The target is the beta subunit of an archaeal prefoldin: MVELNLTPHLQEKLEQAQKLQGELEVIVAQRYQLEVSLKEVEKSLEELEKVGDDAPIYKHVGSILVRAKSKDEVKKELEEKKEMLELRIKAVQRQQELLQKKYEEIQREFAAAYGGGAVSG

The starting binder is a nanobody: QVQLQESGGGLVQAGGSLRLTCALSERIFSRYDTGWFRQPPGKEREFVASLSASGLLSHYTDSVKGRFTISRDNAENTLYLQMNSLKTEDTAVYYCAASKRFISGVPEFYDYWGQGTQVTVSS

Predicted complex (target, then binder):
């Protein structure tokens, strides 16, 4: 509920800022989810390197475990997933940066309207 | 009724670090965007950093980017400001604040304020 006497222009900008904040929340949540997934893949690659070439390796396929054909098969799959995640993280980061700049522009408009007023006396 | 209380200020040498803490009531913590402001000697209160109620969105004034980190602890209803690589220009009274209006960084829109904690950075 808006309780201040905002000009029509500032009322529009407040609504725009609220929408941008909502969009930013979604984008940042997506980025953090991707980053968690990337860390999990990186950890898996790290642990895989410690495993001997002949050791049995199992991977989840839905609700079952399936024996992998080789260490190299698993490594290739994890590296491909890592590359995909890195690409998506970069795309989401760029989108976040664009939305953040738009939000900051609105912040500056409000700062100019309220914080930049003439000093009395 | 005290709703926000800062602590952790003090005297520190330039280049040093401090961590400011703001204890908030559960009602404010869960529903309000939060932030830190500061008032240097003889100057107006200025924006330092803000964090959305979700904890996902943060904004910083340019002069502290890369040196200060705002964060929260949901279990303790606590807001933090980690201040690294402190400069004499960072000397100020630091205030914790909370707002339901989604215009961070504009002090006129913050509904609740702490009483302030002094940070002094000596050369």
């Amino acid at each position: 509920m808006v309780e201040l006497n905002l000009t029509p222009h500032l009322q529009e900008k407040l609504e725009q800022a609220q929408k941008l904040q909502g969009e930013l929340e979604v984008i940042v949540a997506q980025r953090y989810q991707l980053e968690v997934s990337l860390k999990e893949v990186e950890k898996s690659l790290e642990e895989l390197e410690k495993v001997g070439d002949d050791a049995p390796i199992y991977k989840h396929v839905g609700s079952i475990l399936v024996r992998a054909k080789s260490k190299d098969e698993v490594k290739k799959e994890l590296e491909e997933k890592k590359e995909m995640l890195e690409l998506r993280i970069k795309a989401v980061q760029r989108q976040q940066e664009l939305l953040q700049k738009k939000y900051e522009e609105i912040q500056r408009e409000f700062a100019a309207a309220y914080g930049g007023g003439a000093v009395s006396g | 009724q005290v709703q926000l209380q800062e602590s952790g200020g003090g005297l520190v040498q330039a280049g040093g670090s401090l961590r400011l803490t703001c204890a908030l009531s559960e009602r404010i913590f869960s529903r309000y965007d939060t932030g830190w402001f500061r008032q240097p000697p003889g100057k107006e209160r200025e924006f330092v950093a803000s964090l959305s109620a979700s904890g996902l969105l943060s904004h910083y004034t340019d002069s502290v980017k890369g040196r200060f980190t705002i964060s929260r602890d949901n279990a303790e209803n606590t807001l933090y400001l980690q201040m690294n690589s402190l400069k004499t220009e960072d000397t100020a009274v630091y205030y914790c604040a909370a707002s339901k209006r989604f215009i961070s960084g504009v002090p006129e829109f913050y509904d609740y304020w702490g009483q302030g904690t002094q940070v002094t950075v000596s050369s």

The site spans two helical stretches of the target, around Gln21 and Glu25 and from Tyr103 to Tyr114. The nanobody's CDR2 loop lies mainly against the first, and CDR3 reaches both. All structures and outcomes here are computed, with binding judged from predicted complexes rather than measured. Numbering is sequential along each chain, and each round mutates the parent, the best binder so far.

## Round 1

Ser52 hydrogen-bonds to target Glu25, and Leu56 contacts target Val28 and Tyr32. Glu108 grazes target Tyr114, while Phe109 meets target Leu4, Phe110 and Tyr114. What does Ser52→Tyr/Leu56→His/Glu108→Ser/Phe109→Leu do?

Result: The variant is much less likely to bind, by the model, which cannot place it reliably. Disturbing both loops may be too much, but no single mutation can be blamed.

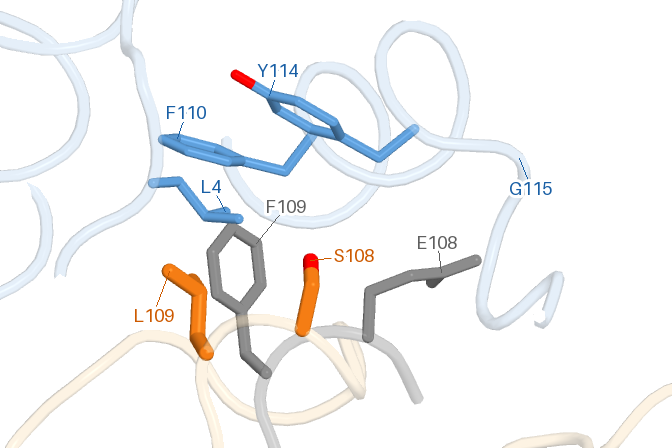
Phe109→Leu/Glu108→Ser near target Leu4, Phe110 and Tyr114, with old side chains gray, new ones orange and target residues blue. The close-ups each come from a single predicted structure, whose polar contacts are dashed; the text follows the consensus of the predictions, so the two can differ.

## Round 2

Phe109 in CDR3 rests against target Leu4, Phe110 and Tyr114. How does Phe109→Val fare?

Result: Predicted affinity is about unchanged. Valine keeps only Leu4, but Arg101 gains target Leu14 and Ile103 gains target Tyr103, perhaps compensating. The parent stays.

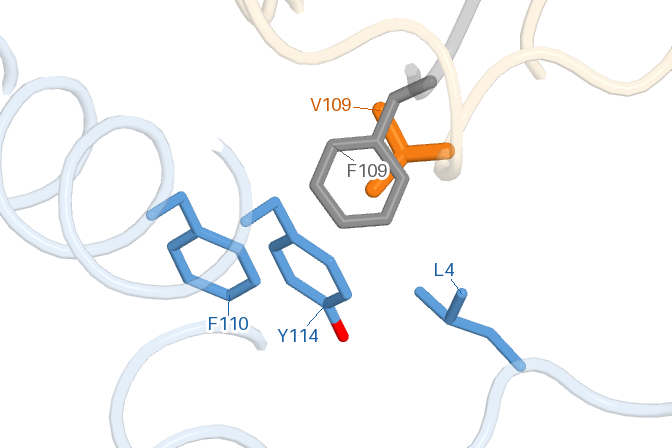
Phe109→Val beside target Leu4, Phe110 and Tyr114.

## Round 3

Ser104 in CDR3 hydrogen-bonds to target Tyr103 and Gln107 through both side chain and backbone. What follows from Ser104→Pro?

Result: The calculation strongly favors it, and it becomes the parent. Proline lies against both residues and keeps a backbone bond to Gln107. The binder shifts, bringing Phe47 and His59 onto target Val119, and His59 onto Ser120, in the target's C-terminal tail. The ring may stiffen CDR3 while supplying nonpolar surface.

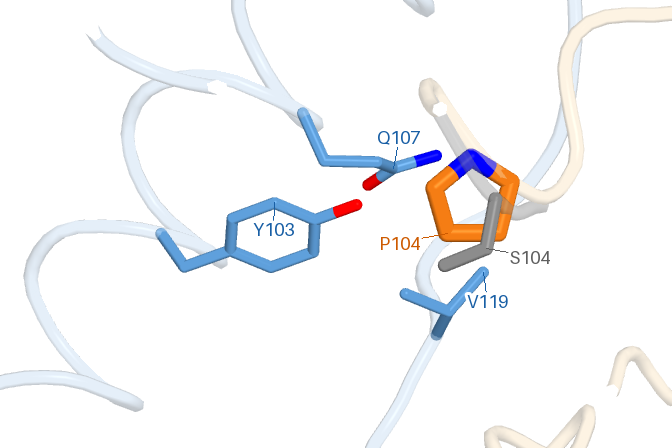
Ser104→Pro with target Tyr103, Gln107 and Val119.

## Round 4

Asp33 in CDR1 hydrogen-bonds to target Gln21. What is the effect of Asp33→Gly?

Result: Predicted affinity decreases sharply. Glycine makes no lasting contact, the binder moves, and Phe47 and His59 lose the target's tail. Asp33 probably helps position this parent.

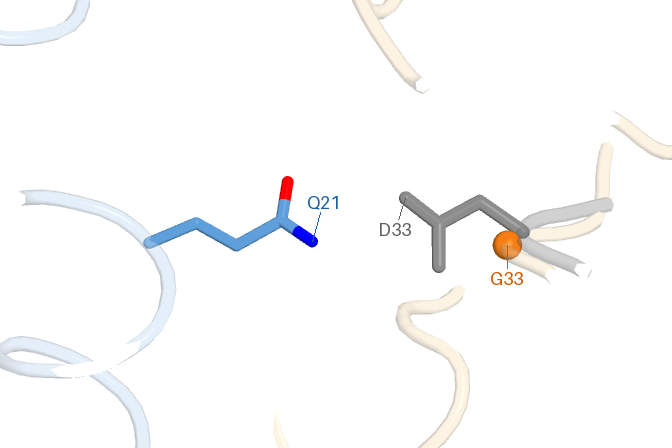
Asp33→Gly opposite target Gln21.

## Round 5

Leu57 covers target Gln21, Leu24, Glu25 and Val28, and Phe102 meets target Gln21 and Tyr103. Ile103 contacts target Leu14, Gln107 and Phe110, and Pro104 sits on target Tyr103 and Gln107. How does Leu57→Glu/Phe102→Tyr/Ile103→Arg/Pro104→Arg compare?

Result: It is heavily disfavored by the calculation, with no dependable binding arrangement. Charges on largely nonpolar surfaces, including one beside acidic target Glu25, are a plausible collective cause.

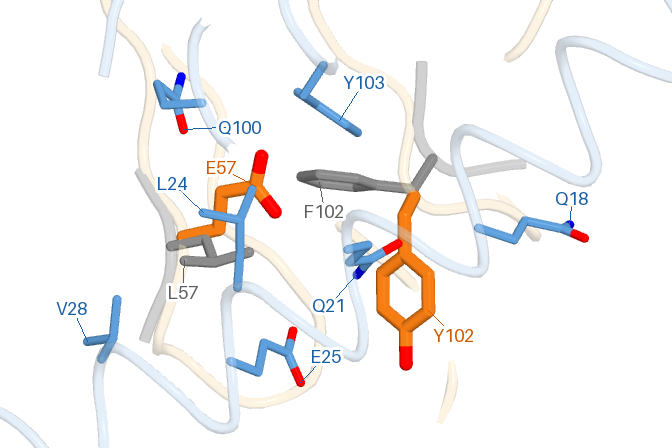
Leu57→Glu/Phe102→Tyr laid onto the parent's pose, near target Gln21, Leu24, Glu25, Val28 and Tyr103.

## Round 6

Asp33 bonds to target Gln21, and Glu108 in CDR3 leans on target Tyr114. What does Asp33→Asn/Glu108→Leu do?

Result: The model finds it about as likely to bind as the parent, which stays. Asn33 only brushes Gln21, while Leu108 reaches target Val2, Leu4 and Tyr114. Added hydrophobic contact may offset the lost hydrogen bond.

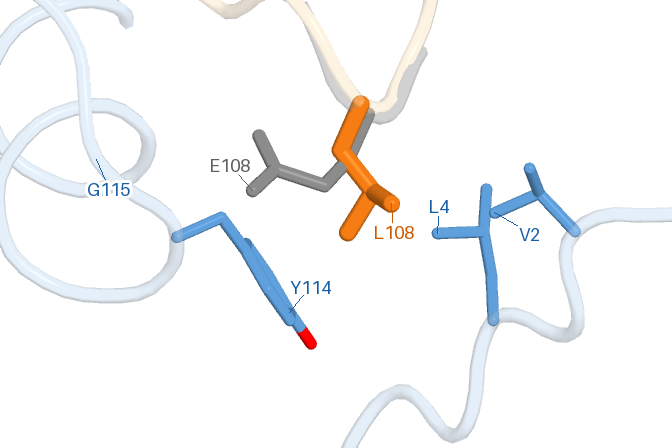
Glu108→Leu among target Val2, Leu4 and Tyr114.

## Round 7

Leu56 touches target Glu25, and Leu57 spans target Gln21, Leu24, Glu25 and Val28. Phe102 meets target Gln21 and Tyr103, and Asp111 meets target Met1. What comes of Leu56→Pro/Leu57→Val/Phe102→Leu/Asp111→Asn?

Result: Binding becomes far less likely, by the model, and no reliable complex emerges. Smaller side chains may underfill the interface and proline may distort CDR2, though these effects cannot be separated.

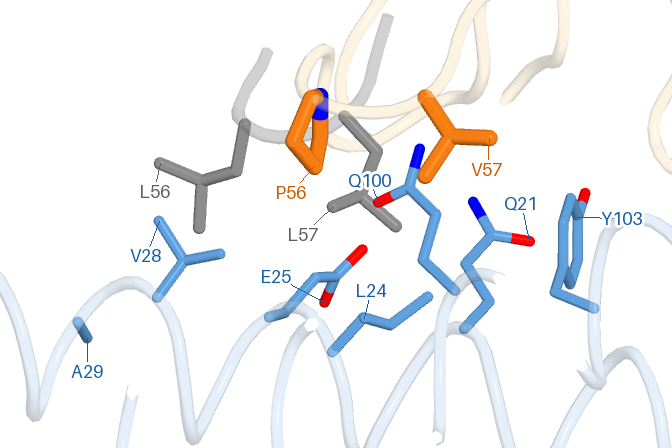
Leu57→Val/Leu56→Pro near target Gln21, Leu24, Glu25 and Val28.

## Round 8

Asp33 still hydrogen-bonds to target Gln21. How does Asp33→Asn fare alone?

Result: Predicted affinity decreases steeply. Asn33 scarcely reaches Gln21 and the binder shifts. Ser52 and Ser54 lose their bonds to target Glu25, and Phe47 leaves target Val119. This suggests that Leu108 was compensating in round 6.

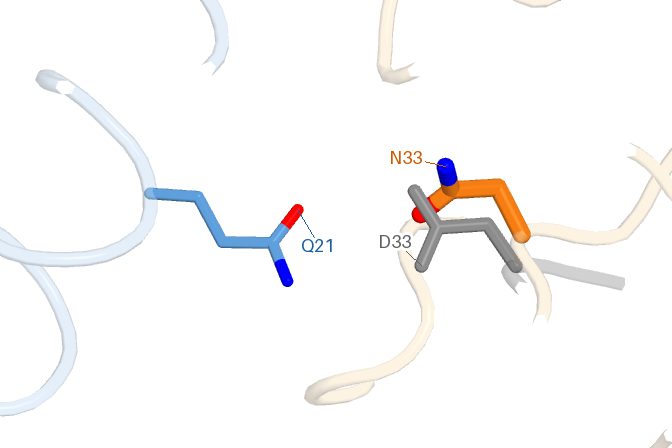
Asp33→Asn facing target Gln21.

## Round 9

Gly105 in CDR3 lies lightly against target Gln107 and tail residues Gly115, Gly116, Gly117 and Val119. What happens with Gly105→Glu?

Result: The calculation strongly disfavors it. Glutamate merely skims target Gln107 and Ala111, and the displaced binder loses contacts with target Gln21, Val28 and Val119. There is probably too little room here for a long, charged side chain.

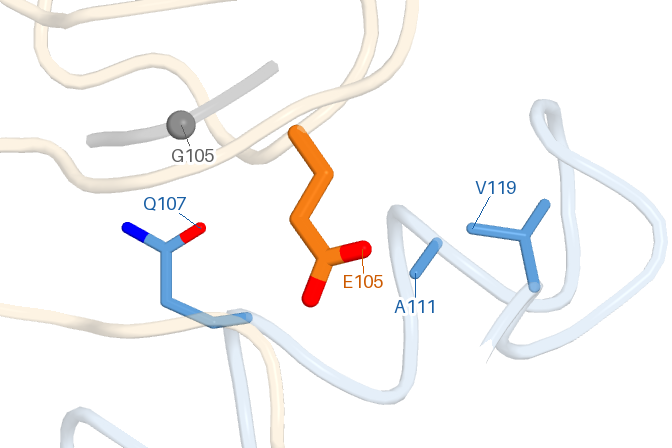
Gly105→Glu near target Gln107, Ala111 and Val119.

## Round 10

Arg31 has no stable target contact, Ser58 grazes target Ser120 and Gly121, and Arg101 grazes target Glu3, Leu4 and Leu14. His59 bonds to target Gln100 and contacts target Tyr103, Val119 and Ser120. What does Arg31→Ser/Ser58→Pro/His59→Met/Arg101→Tyr do?

Result: Predicted affinity increases, making this the parent. Met59 lies against target Tyr103 and Val119, Tyr101 settles on target Leu14, and Gly105 gains a backbone bond with target Gly117. Ser31 and Pro58 touch little or nothing, and Asp33 loses its bond to target Gln21. Better nonpolar fit may explain the gain, but the credit belongs to the set.

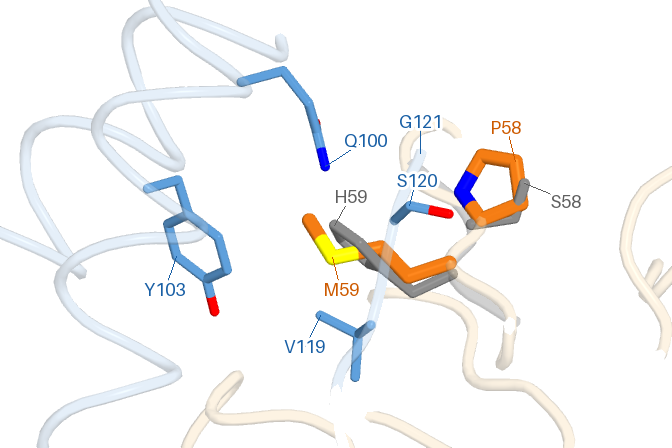
His59→Met/Ser58→Pro with target Gln100, Tyr103, Val119, Ser120 and Gly121.

## Round 11

Pro58 just reaches target Gly121, and Phe109 rests on target Leu4 and Phe110. How does Pro58→Arg/Phe109→Gly compare?

Result: By the model, this variant is much less likely to bind and has no trustworthy placement. Glycine removes the hydrophobic contact that valine partly kept in round 2, although Arg58 may also contribute.

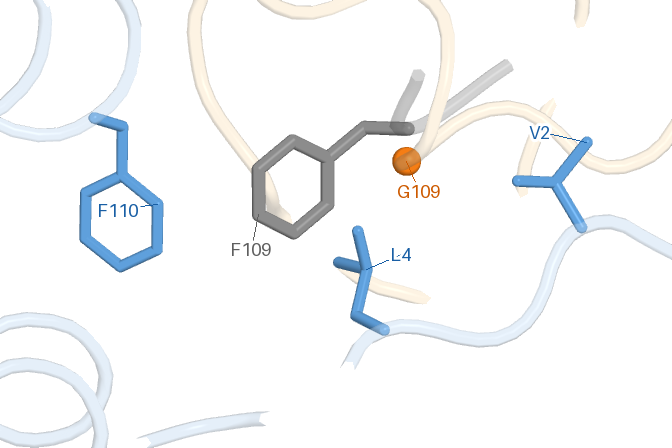
Phe109→Gly beside target Val2, Leu4 and Phe110.

## Round 12

Pro104 contacts target Tyr103 and bonds to target Gln107, while Val106 meets target Phe110 and Ala111. The binder's Tyr32 brushes target Met1, and its Tyr110 has no lasting contact. What follows from Tyr32→Met/Pro104→Val/Val106→Thr/Tyr110→Trp?

Result: Predicted affinity decreases greatly. Val104 keeps the backbone bond but loses target Tyr103, and Thr106 moves to target Tyr114. Met32 and Trp110 do not engage, and contacts with the tail are lost. A looser, more polar CDR3 tip could be responsible.

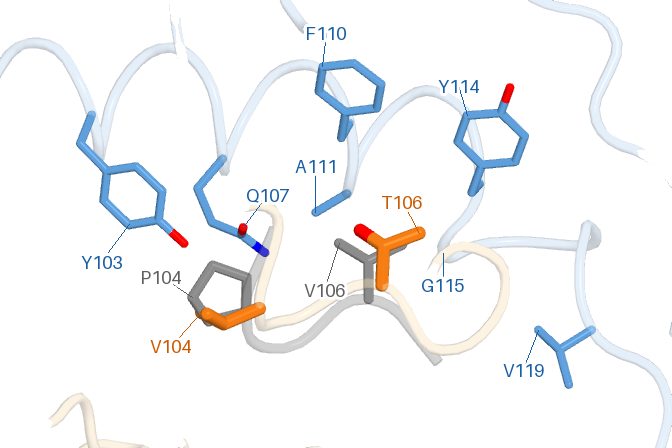
Val106→Thr/Pro104→Val near target Tyr103, Gln107, Phe110, Ala111 and Tyr114.

## Round 13

Leu57 in CDR2 fits against target Gln21, Leu24 and Glu25. What is the effect of Leu57→Asn?

Result: The mutation is strongly disfavored by the calculation. Asparagine only skims these residues, and Gly105 loses its bond with target Gly117. Although similar in size to leucine, a polar amide seems a poor match for Leu24 and the nonpolar stems of its neighbors.

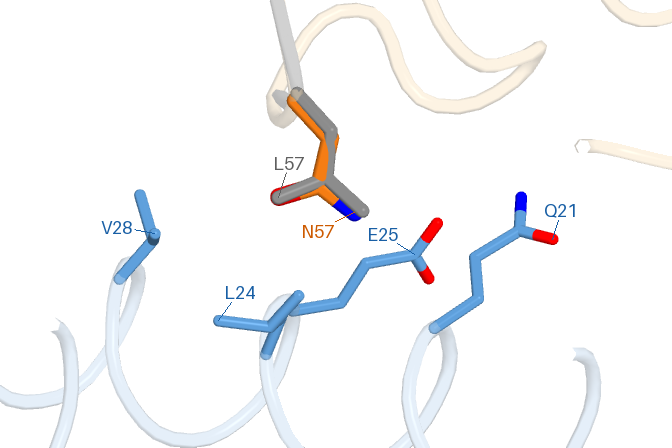
Leu57→Asn opposite target Gln21, Leu24, Glu25 and Val28.

## Round 14

Asp33 now only grazes target Gln21, and Ser99 in CDR3 has no stable target contact. What does Asp33→Asn/Ser99→Gln do?

Result: The pair is favored by the calculation and becomes the parent. Neither residue adds contact itself, so any effect seems indirect: Met59 gains target Ser120, Tyr101 gains target Gln18, and Phe109 gains target Tyr114. Unlike in round 8, Asp33 has no bond to Gln21 to lose, which may make asparagine tolerable.

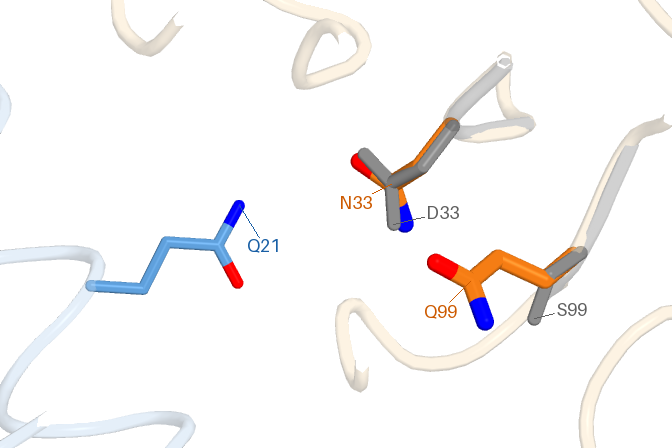
Asp33→Asn/Ser99→Gln with target Gln21.

## Round 15

Pro104 lies against target Tyr103, and its backbone bonds to target Gln107. How does Pro104→Asp fare?

Result: Predicted affinity decreases. Aspartate hydrogen-bonds to Tyr103 and keeps the backbone bond, but binder contacts with target Gln18, Ala111 and Ser120 shift or disappear. As with serine, a polar bond here appears less useful than proline's ring.

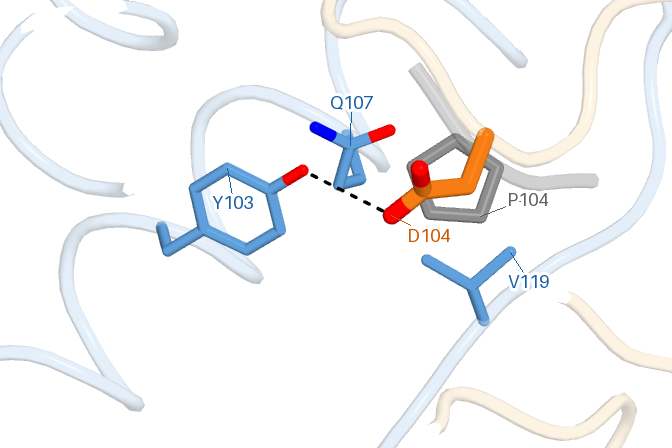
Pro104→Asp with target Tyr103, Gln107 and Val119.

## Round 16

Ser54 hydrogen-bonds to target Glu25, while Asp111 touches target Val2 and bonds to its backbone. What happens with Ser54→Tyr/Asp111→Pro?

Result: The variant is less likely to bind, by the model. Tyr54 hardly reaches Glu25, and Pro111 touches Val2 without bonding to it. Losing these polar anchors is the likely cost, though their shares are unknown.

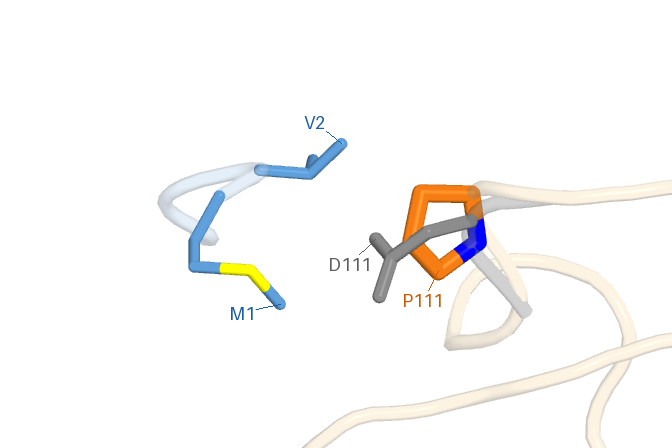
Asp111→Pro beside target Met1 and Val2.

## Round 17

Asn33 brushes target Gln21, Pro107 brushes target Gly115 and Gly116, Asp111 bonds to target Val2, and Tyr112 has no lasting contact. How does Asn33→Thr/Pro107→Ile/Asp111→Gly/Tyr112→Asn compare?

Result: The calculation disfavors it. None of the new residues engages firmly, the bond to Val2 goes, and bonds to target Gly117 and Ser120 are lost too. A more flexible CDR3 may contribute.

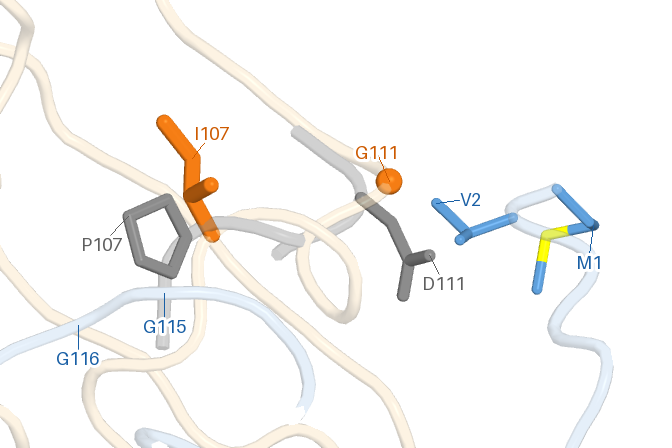
Asp111→Gly/Pro107→Ile near target Met1, Val2, Gly115 and Gly116.

## The final design

The best design comes from round 14: QVQLQESGGGLVQAGGSLRLTCALSERIFSSYNTGWFRQPPGKEREFVASLSASGLLPMYTDSVKGRFTISRDNAENTLYLQMNSLKTEDTAVYYCAAQKYFIPGVPEFYDYWGQGTQVTVSS

It carries Arg31→Ser/Asp33→Asn/Ser58→Pro/His59→Met/Ser99→Gln/Arg101→Tyr/Ser104→Pro. The model places it confidently and finds it far more likely to bind than the starting nanobody.

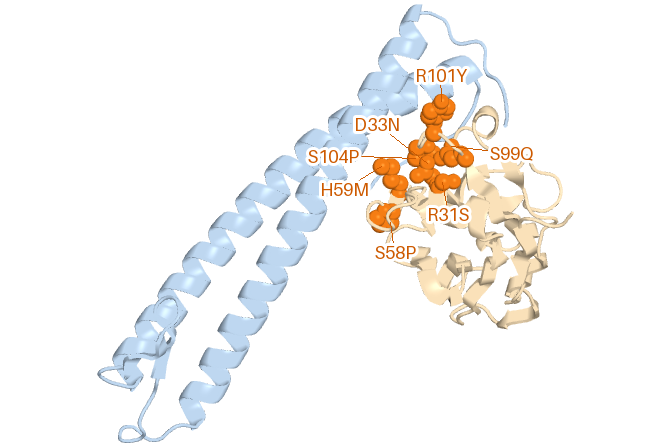
The final complex, target pale blue and binder pale orange, with side chains that differ from the start as orange spheres.

On the target's first helical stretch, the predictions favor hydrophobic Leu57 against target Leu24, with small hydrogen-bond donors, Ser52 and Ser54, facing target Glu25. In CDR3 they favor Pro104 against target Tyr103 and Gln107, and glycine at 105 beside the tail. Around these, the best design sets nonpolar or aromatic residues at 101, 102, 103, 106 and 109 over target Leu4, Leu14, Gln21 and Phe110, and valine is tolerated at 109 in the starting design.

Favored designs also hold the target's ends, with Phe47 and Met59 on target Val119, framework hydrogen bonds to target Ser120, and Asp111 bonded to target Val2. The predictions argue against a polar residue at 57, an acidic one at 104 or 105, and replacing Asp33 on its own while it bonds to target Gln21.